The binder covers a patch of the Schizosaccharomyces pombe E3 SUMO-protein ligase Pli1 made of a short helix that begins with two prolines, its neighbouring loops and parts of nearby strands.

Target sequence: YSRPFAPVVHSRIRFRKSPFYDILEQFNAPFVVPACVGTRNTISFSFHVTPPALSKLLNDPKQYRVYLFSTPSETIGFGNCLMEFPTPQMELRINNQVAHANYRRLKGKPGTTNPADITDLVSKYAGPPGNNVVIYYMNSTKSYSVVVCFVKVY

The binder is an antibody Fv, numbered sequentially along each chain.

Starting design: VH: EVQLVESGGGLVQPGGSLRLSCAASGFTFSRFYIHWVRQAPGKGLEWVAYITPQTGDTRYADSVKGRFTISADTSKNTAYLQMNSLRAEDTAVYYCARWSYNAFDIWGQGTLVTVSS VL: DIQMTQSPSSLSASVGDRVTITCRASQDIENHVAWYQQKPGKAPKLLIYKASSLQSGVPSRFSGSRSGTDFTLTISSLQPEDFATYYCQQFDDLPWTFGQGTKVEIK

In silico complex, binder last:
Amino acid sequence: YSRPFAPVVHSRIRFRKSPFYDILEQFNAPFVVPACVGTRNTISFSFHVTPPALSKLLNDPKQYRVYLFSTPSETIGFGNCLMEFPTPQMELRINNQVAHANYRRLKGKPGTTNPADITDLVSKYAGPPGNNVVIYYMNSTKSYSVVVCFVKVY
Amino acid sequence: EVQLVESGGGLVQPGGSLRLSCAASGFTFSRFYIHWVRQAPGKGLEWVAYITPQTGDTRYADSVKGRFTISADTSKNTAYLQMNSLRAEDTAVYYCARWSYNAFDIWGQGTLVTVSS
Amino acid sequence: DIQMTQSPSSLSASVGDRVTITCRASQDIENHVAWYQQKPGKAPKLLIYKASSLQSGVPSRFSGSRSGTDFTLTISSLQPEDFATYYCQQFDDLPWTFGQGTKVEIK
């Protein structure tokens, strides 16, 4: 009954620790944004805010936030993942509203990209609705894994 | 009048199955988390599961995971708890309750489930 | 899992007495505590949410407070209808957990 290791399916992404926030919960299994060279692509997925998280968001929205994270899919098995968006030329919509985020990466300075703070787009739909994420993008040479996380900000 | 009414409790043998219903009235069912909380005779309260009725998101206590399934039919304003592979330790009054973001503010009257040979 | 250690498990008091029930959380849970009253054969009834906020329709003799991870339910002047079992509940993280309960008996 001995067999080689099955491929590991990672249900969580371990990002590099930040002094500015703690990741408390990941709302979705890593969603793959495929490479897309020379074409445009649109992908979507949903996430759900859990009862404890929604309670904290409603009661203390300055400290508790919802961040969208992205990292190259090839790196998620190694830990200390760095925040990186698929391409600077992308648009993120949460519940059909455009999110405000800086998608740029600084050449030679990995890990300088911030996650997208989407809290105000999530909290606008108070109650337990599903939240829809749509990503429009082009010219991504890698696949990226995307998660939405509940965070505490310092 | 805001109300939750459970039904479907009864006596069942170990290994058996039972389905509980939680009928809601007087509020917008799809806008609240609906939970099941149980209380063994003479004991305290134990959280069992929740559902978001509109989207179907569910979570379960470890003690029931894999055996119980919570579901909802928003057209009937009703949540369900399917209980399979029942054990003696599942004997309890089962309450459905509305989570109002800071507390359980509405509870049903409870329905008794007895698992005994 | 977050544990809520409730004390005492039971108490007897006279009408008009001040009654204090405490819960200690096993970790910092901020003010994410609710308190419930349960009479024999009945469903729990919400008294206090967010540690100290009084639910609508609950008599003002009930109050809640927090000191660190210690939470207190106080009945300032016990009435005959306050004979019941009281439970604290944390709502900081799943699974939701409750204290074991405090049975209050009227002498």

All structures and effects on binding here are computational judgements drawn from modelling the interface, not measurements.

At the start, heavy-chain Tyr33 and Tyr50 and light-chain Leu94 and Trp96 surround target Pro51 and Pro52, while heavy-chain Tyr101 and Asn102 lie along the helix. Each mutant is made from, and compared with, the best design so far, called the baseline.

What does heavy-chain Tyr50Ile do in CDR-H2?

Prediction: The mutant ranks far lower and is set aside. Tyrosine rests against target Pro51, whereas isoleucine yields no reliable model of the complex. Aromatic rings stack well on proline, and a shorter, branched side chain probably cannot replace that surface.

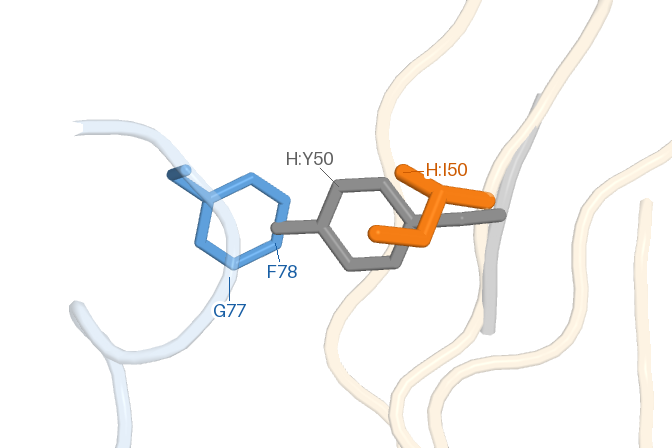
Heavy-chain Tyr50Ile is shown with the old binder laid onto the new pose, the old side chain gray, the new one orange, and target Gly77 and Phe78 blue. Each close-up shows one of several predicted models, with close polar atoms joined by dashes; some don't hold up in repeat predictions, and the text doesn't count them.

How do heavy-chain Phe32Tyr and light-chain His32Tyr fare together?

Prediction: This is a better predicted binder, and it becomes the baseline. Light-chain Tyr32 keeps the histidine's contact with target Lys56 and adds a hydrogen bond to Asp60, while light-chain Lys50 now meets target Asn59. Heavy-chain residue 32 only grazes target Pro128 either way. The light-chain hydroxyl is a plausible source of the gain, but neither mutation is tested alone.

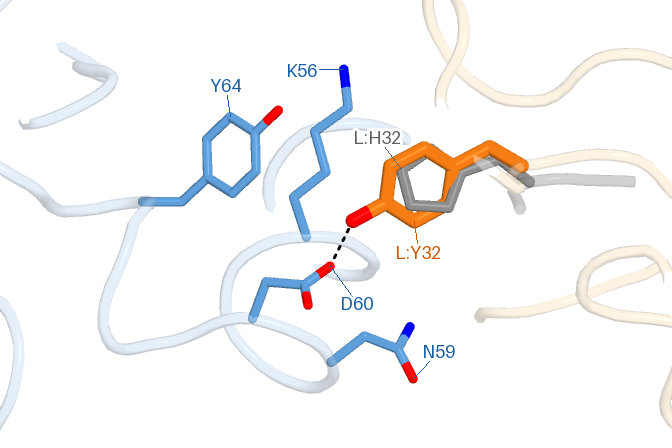
Light-chain His32Tyr is shown with target Lys56, Asn59, Asp60 and Tyr64.

What follows from heavy-chain Thr52Met with light-chain Trp96Tyr?

Prediction: The pair ranks far lower, so the baseline stays. The threonine lies against target Pro128 and the tryptophan covers Pro51 and Pro52, but the mutant cannot be placed with confidence. Either mutation could be responsible.

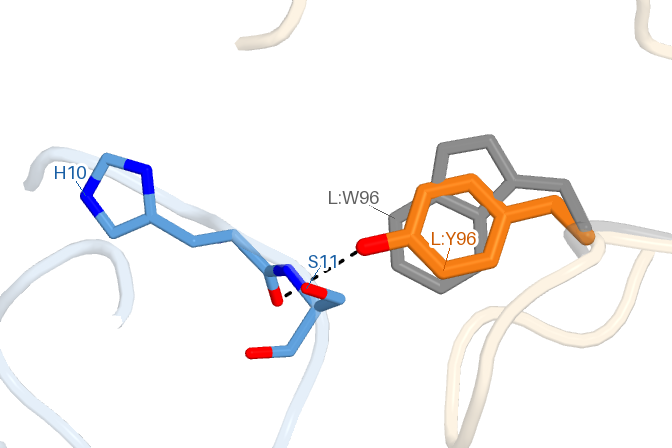
Light-chain Trp96Tyr is shown with target His10 and Ser11, the old binder overlaid on the new pose.

What about heavy-chain Thr52Val alone?

Prediction: It gives a much poorer predicted binder and is dropped. Threonine's contact with target Pro128 gives way to an uncertain pose. Valine is nearly the same shape but lacks the hydroxyl, which suggests that this polar group matters, perhaps in shaping CDR-H2.

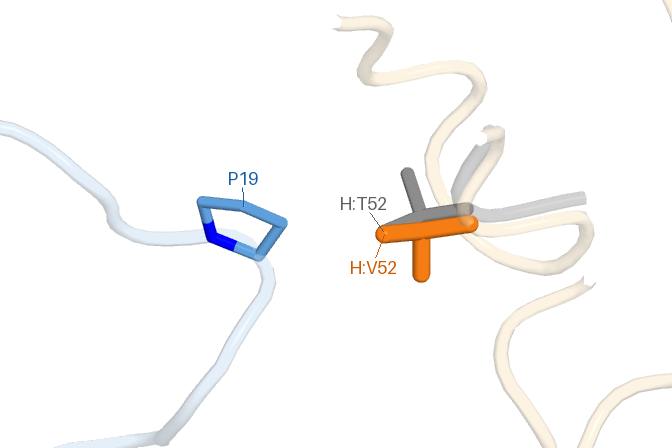
Heavy-chain Thr52Val is shown with target Pro19, the old binder overlaid on the new pose.

Where does heavy-chain Tyr32Phe plus light-chain Leu94Val rank?

Prediction: It ranks far lower, and neither mutation is kept. The tyrosine only brushes target Pro128, while the leucine sits against Pro52; the mutant has no dependable pose. Since the starting design accommodates heavy-chain Phe32, shortening the leucine is the likelier cause.

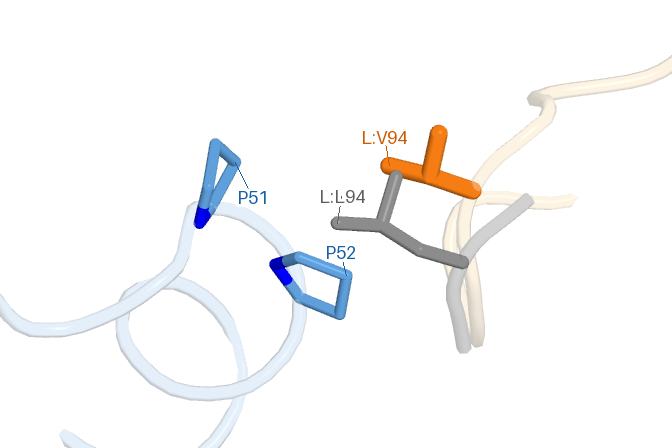
Light-chain Leu94Val is shown with target Pro51 and Pro52.

What happens with light-chain Leu94Ile and Trp96Phe, both in CDR-L3?

Prediction: The mutant ranks about level, and the baseline stands. Ile94 still contacts target Pro52, and Phe96 still covers both prolines. A leucine isomer and a smaller ring apparently supply enough nonpolar surface. New hydrogen bonds, from heavy-chain Tyr101 to the target Ala126 backbone and from light-chain Glu30 to target Gln63, bring no net gain.

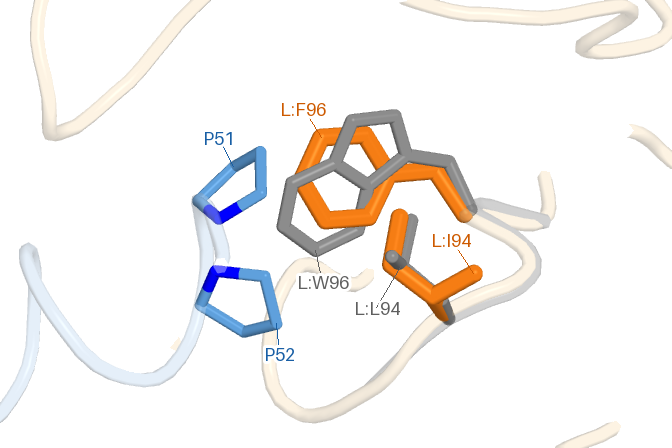
Light-chain Leu94Ile and Trp96Phe are shown with target Pro51 and Pro52.

How does heavy-chain Asp57Thr with light-chain Trp96Leu compare?

Prediction: It is a comparable predicted binder and is not carried forward. Thr57 keeps the aspartate's contact with target His48 and adds a hydrogen bond to it. Leu96 loses target Pro51 and scarcely reaches Pro52, but heavy-chain His35 and Trp99 now press on Pro51. These gains and losses may cancel.

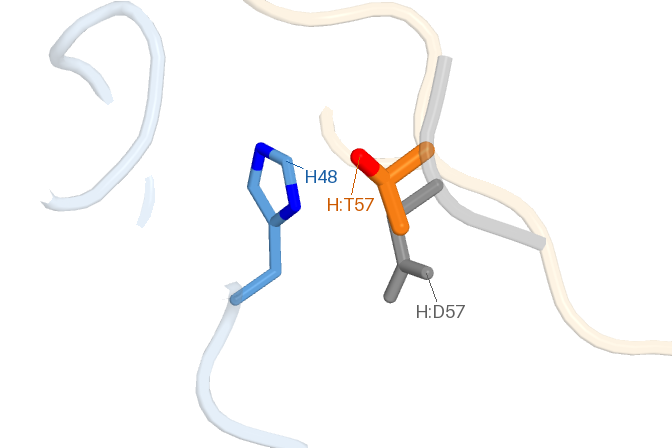
Heavy-chain Asp57Thr is shown with target His48.

What if the mutations are heavy-chain Asp57Tyr and light-chain Trp96Tyr?

Prediction: This mutant ranks higher and becomes the baseline. Tyr57 lies against target His48, as aspartate does, and Tyr96 keeps Pro52 while giving up Pro51. An aromatic ring may offer the histidine a broader face, though the credit cannot be divided. Because Tyr96 is accommodated here, heavy-chain Thr52Met looks the likelier problem in the earlier pairing.

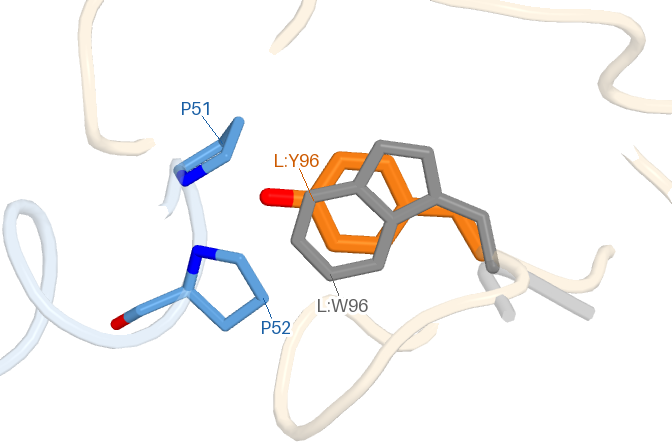
Light-chain Trp96Tyr is shown with target Pro51 and Pro52.

How does heavy-chain Thr52Ile fare?

Prediction: It ranks far lower, so threonine stays. In this baseline Thr52 only skims target Ala126, yet isoleucine leaves no convincing complex. So slight a contact does not explain the loss. Methionine, valine and isoleucine all lack the hydroxyl, which fits a structural role within the antibody.

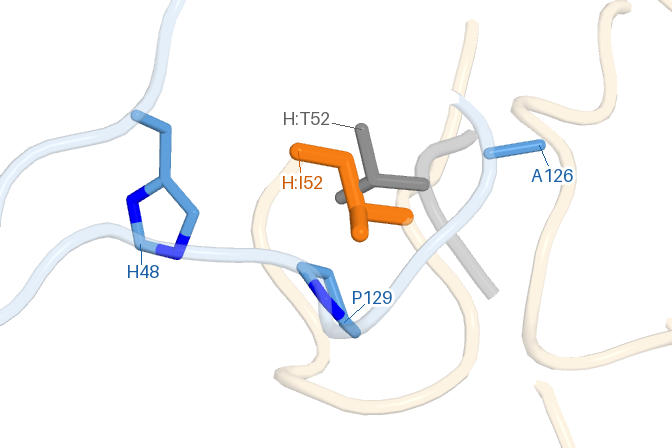
Heavy-chain Thr52Ile is shown with target His48, Ala126 and Pro129.

What comes of heavy-chain Tyr57Asp with light-chain Lys50Gln?

Prediction: The result is a much poorer predicted binder, and the baseline holds. Tyr57 contacts target His48, while Lys50 touches Asn59 and forms a salt bridge with Asp60. Without the ring and the positive charge, the binder's placement is uncertain, and either loss may contribute.

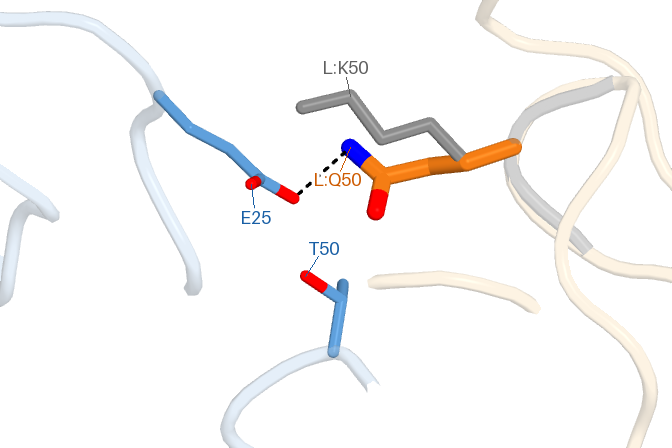
Light-chain Lys50Gln is shown with target Glu25 and Thr50, the old binder overlaid on the new pose.

And heavy-chain Tyr57Asp with light-chain Leu94Val?

Prediction: This pair ranks far lower and is discarded. The original side chains meet target His48 and Pro52 respectively, and no trustworthy pose emerges for their replacements. Both mutants carrying Val94 fall sharply, suggesting that valine is too short, although it is never tested alone.

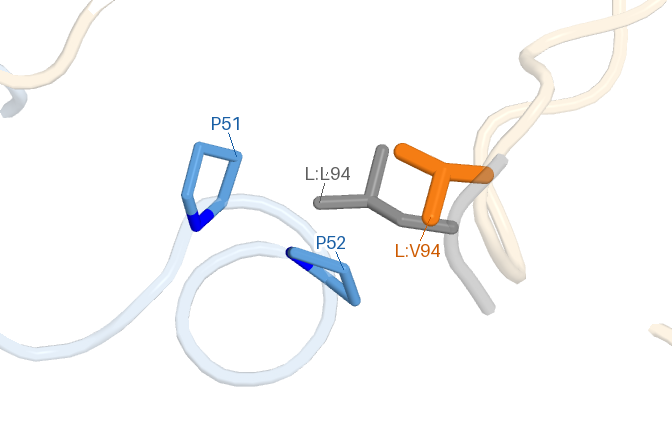
Light-chain Leu94Val is shown with target Pro51 and Pro52.

What does heavy-chain Trp99Tyr do in CDR-H3?

Prediction: It makes a much poorer predicted binder and is not kept. Tryptophan touches target Pro51 and Ser55 only lightly, yet the tyrosine mutant cannot be reliably positioned. The contacts do not account for this; the larger ring may support the loop or the junction between the antibody chains.

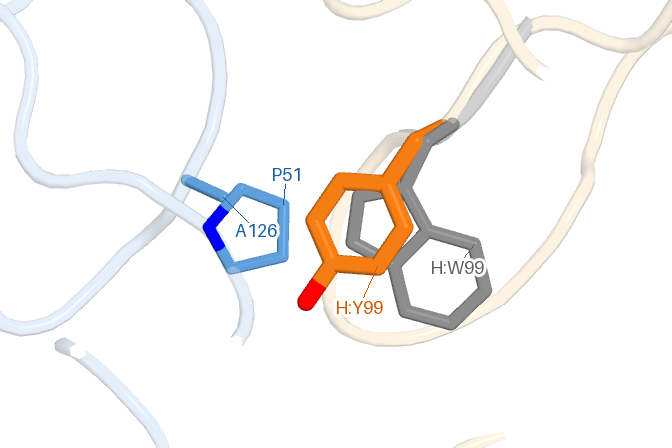
Heavy-chain Trp99Tyr is shown with target Pro51 and Ala126, the old binder overlaid on the new pose.

Where does heavy-chain Tyr32Val, in CDR-H1, rank?

Prediction: It ranks lower, leaving the baseline unchanged. Tyrosine hardly reaches target Ala126, whereas valine forms a backbone-to-backbone hydrogen bond with it. Other contacts appear too, but heavy-chain Thr55 loses target Pro129. Added contacts need not mean a better design, and the ring may help to shape its own loop.

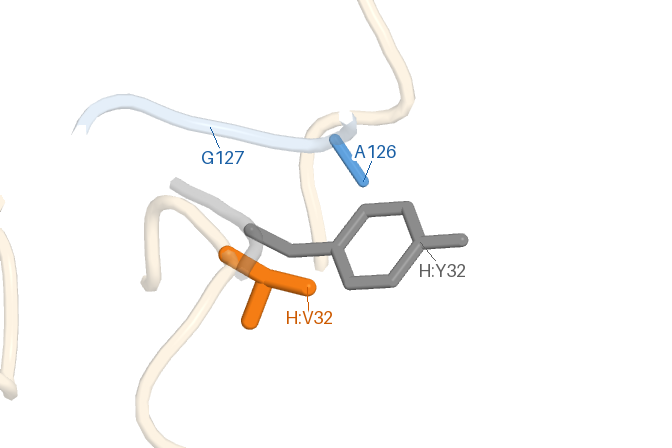
Heavy-chain Tyr32Val is shown with target Ala126 and Gly127.

What is the effect of light-chain Phe91Met in CDR-L3?

Prediction: The mutant is a better predicted binder and becomes the baseline. Phenylalanine rests on target Ser55, while methionine only grazes Pro52. Light-chain Tyr32 also switches its hydrogen bond from target Asp60 to Asn59. Direct contact does not explain the gain, but a flexible side chain may let its neighbours settle better against the helix.

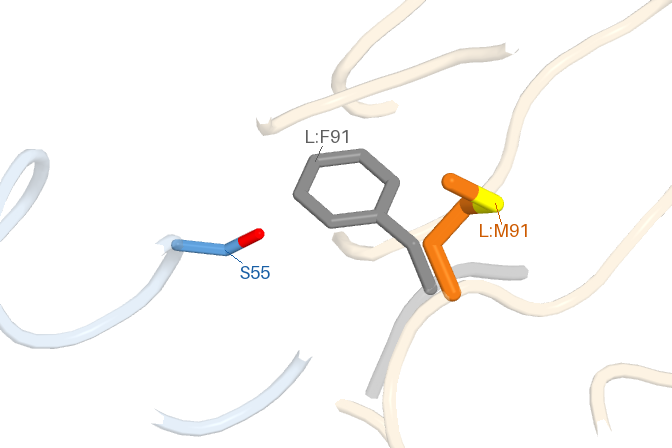
Light-chain Phe91Met is shown with target Ser55.

How do heavy-chain Tyr57Gln and light-chain Glu30Ser fare together?

Prediction: They rank lower and are not adopted. Gln57 still contacts target His48. Glu30, however, packs against and hydrogen-bonds to target Tyr64 and forms a salt bridge with Lys152, while the short, neutral serine makes no lasting contact. Heavy-chain Tyr50 and light-chain Tyr32 also lose hydrogen bonds. New heavy-chain contacts with target Tyr125, Gly127 and Pro129 apparently do not compensate, and the two mutations' effects cannot be separated.

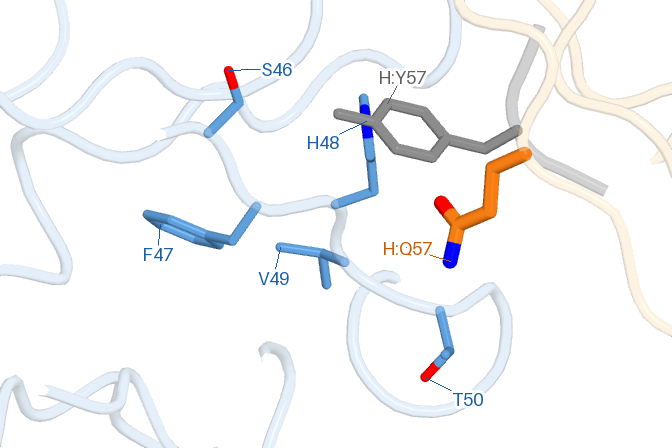
Heavy-chain Tyr57Gln is shown with target Ser46 through Thr50.

The best design overall carries heavy-chain Phe32Tyr and Asp57Tyr with light-chain His32Tyr, Phe91Met and Trp96Tyr. It ranks far higher than the start, and its interface is predicted with moderate confidence.

Final design: VH: EVQLVESGGGLVQPGGSLRLSCAASGFTFSRYYIHWVRQAPGKGLEWVAYITPQTGYTRYADSVKGRFTISADTSKNTAYLQMNSLRAEDTAVYYCARWSYNAFDIWGQGTLVTVSS VL: DIQMTQSPSSLSASVGDRVTITCRASQDIENYVAWYQQKPGKAPKLLIYKASSLQSGVPSRFSGSRSGTDFTLTISSLQPEDFATYYCQQMDDLPYTFGQGTKVEIK

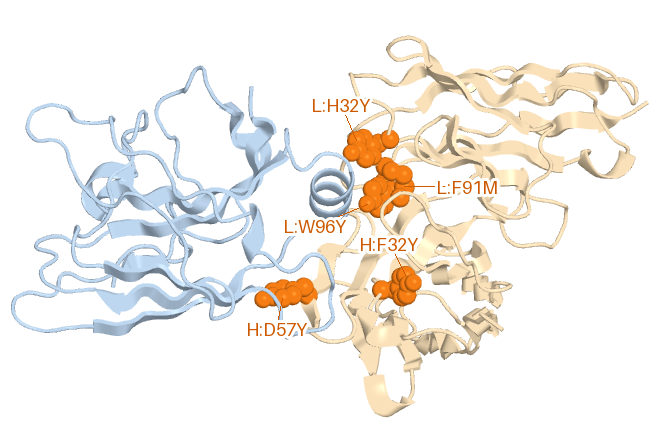
The final complex shows the target in pale blue and the binder in pale orange, with side chains that differ from the start as orange spheres.

Against this target, the predictions favor an aromatic and nonpolar centre. Heavy-chain Tyr33, Tyr50 and Tyr57 gather around target His48, and the first two join heavy-chain Trp99 on Pro51. Light-chain Leu94 and Tyr96 cover target Pro52, and heavy-chain Tyr101 covers Leu54 and Leu58. Light-chain position 96 accepts several side chains in the combinations tried, and position 91 does better with methionine than phenylalanine.

Around that centre, the favored design offers polar partners: light-chain Glu30 and Asp92 for target Lys152 and Lys56, and light-chain Tyr32 and heavy-chain Asn102 for target Asn59.

In the heavy chain, the predictions argue against nonpolar replacements for Thr52, branched aliphatic residues in place of the rings at 32 and 50, and a smaller ring at 99. In the light chain, on the weaker evidence of paired mutations, they disfavor shortening Leu94 to valine and removing the charge of Glu30 or Lys50.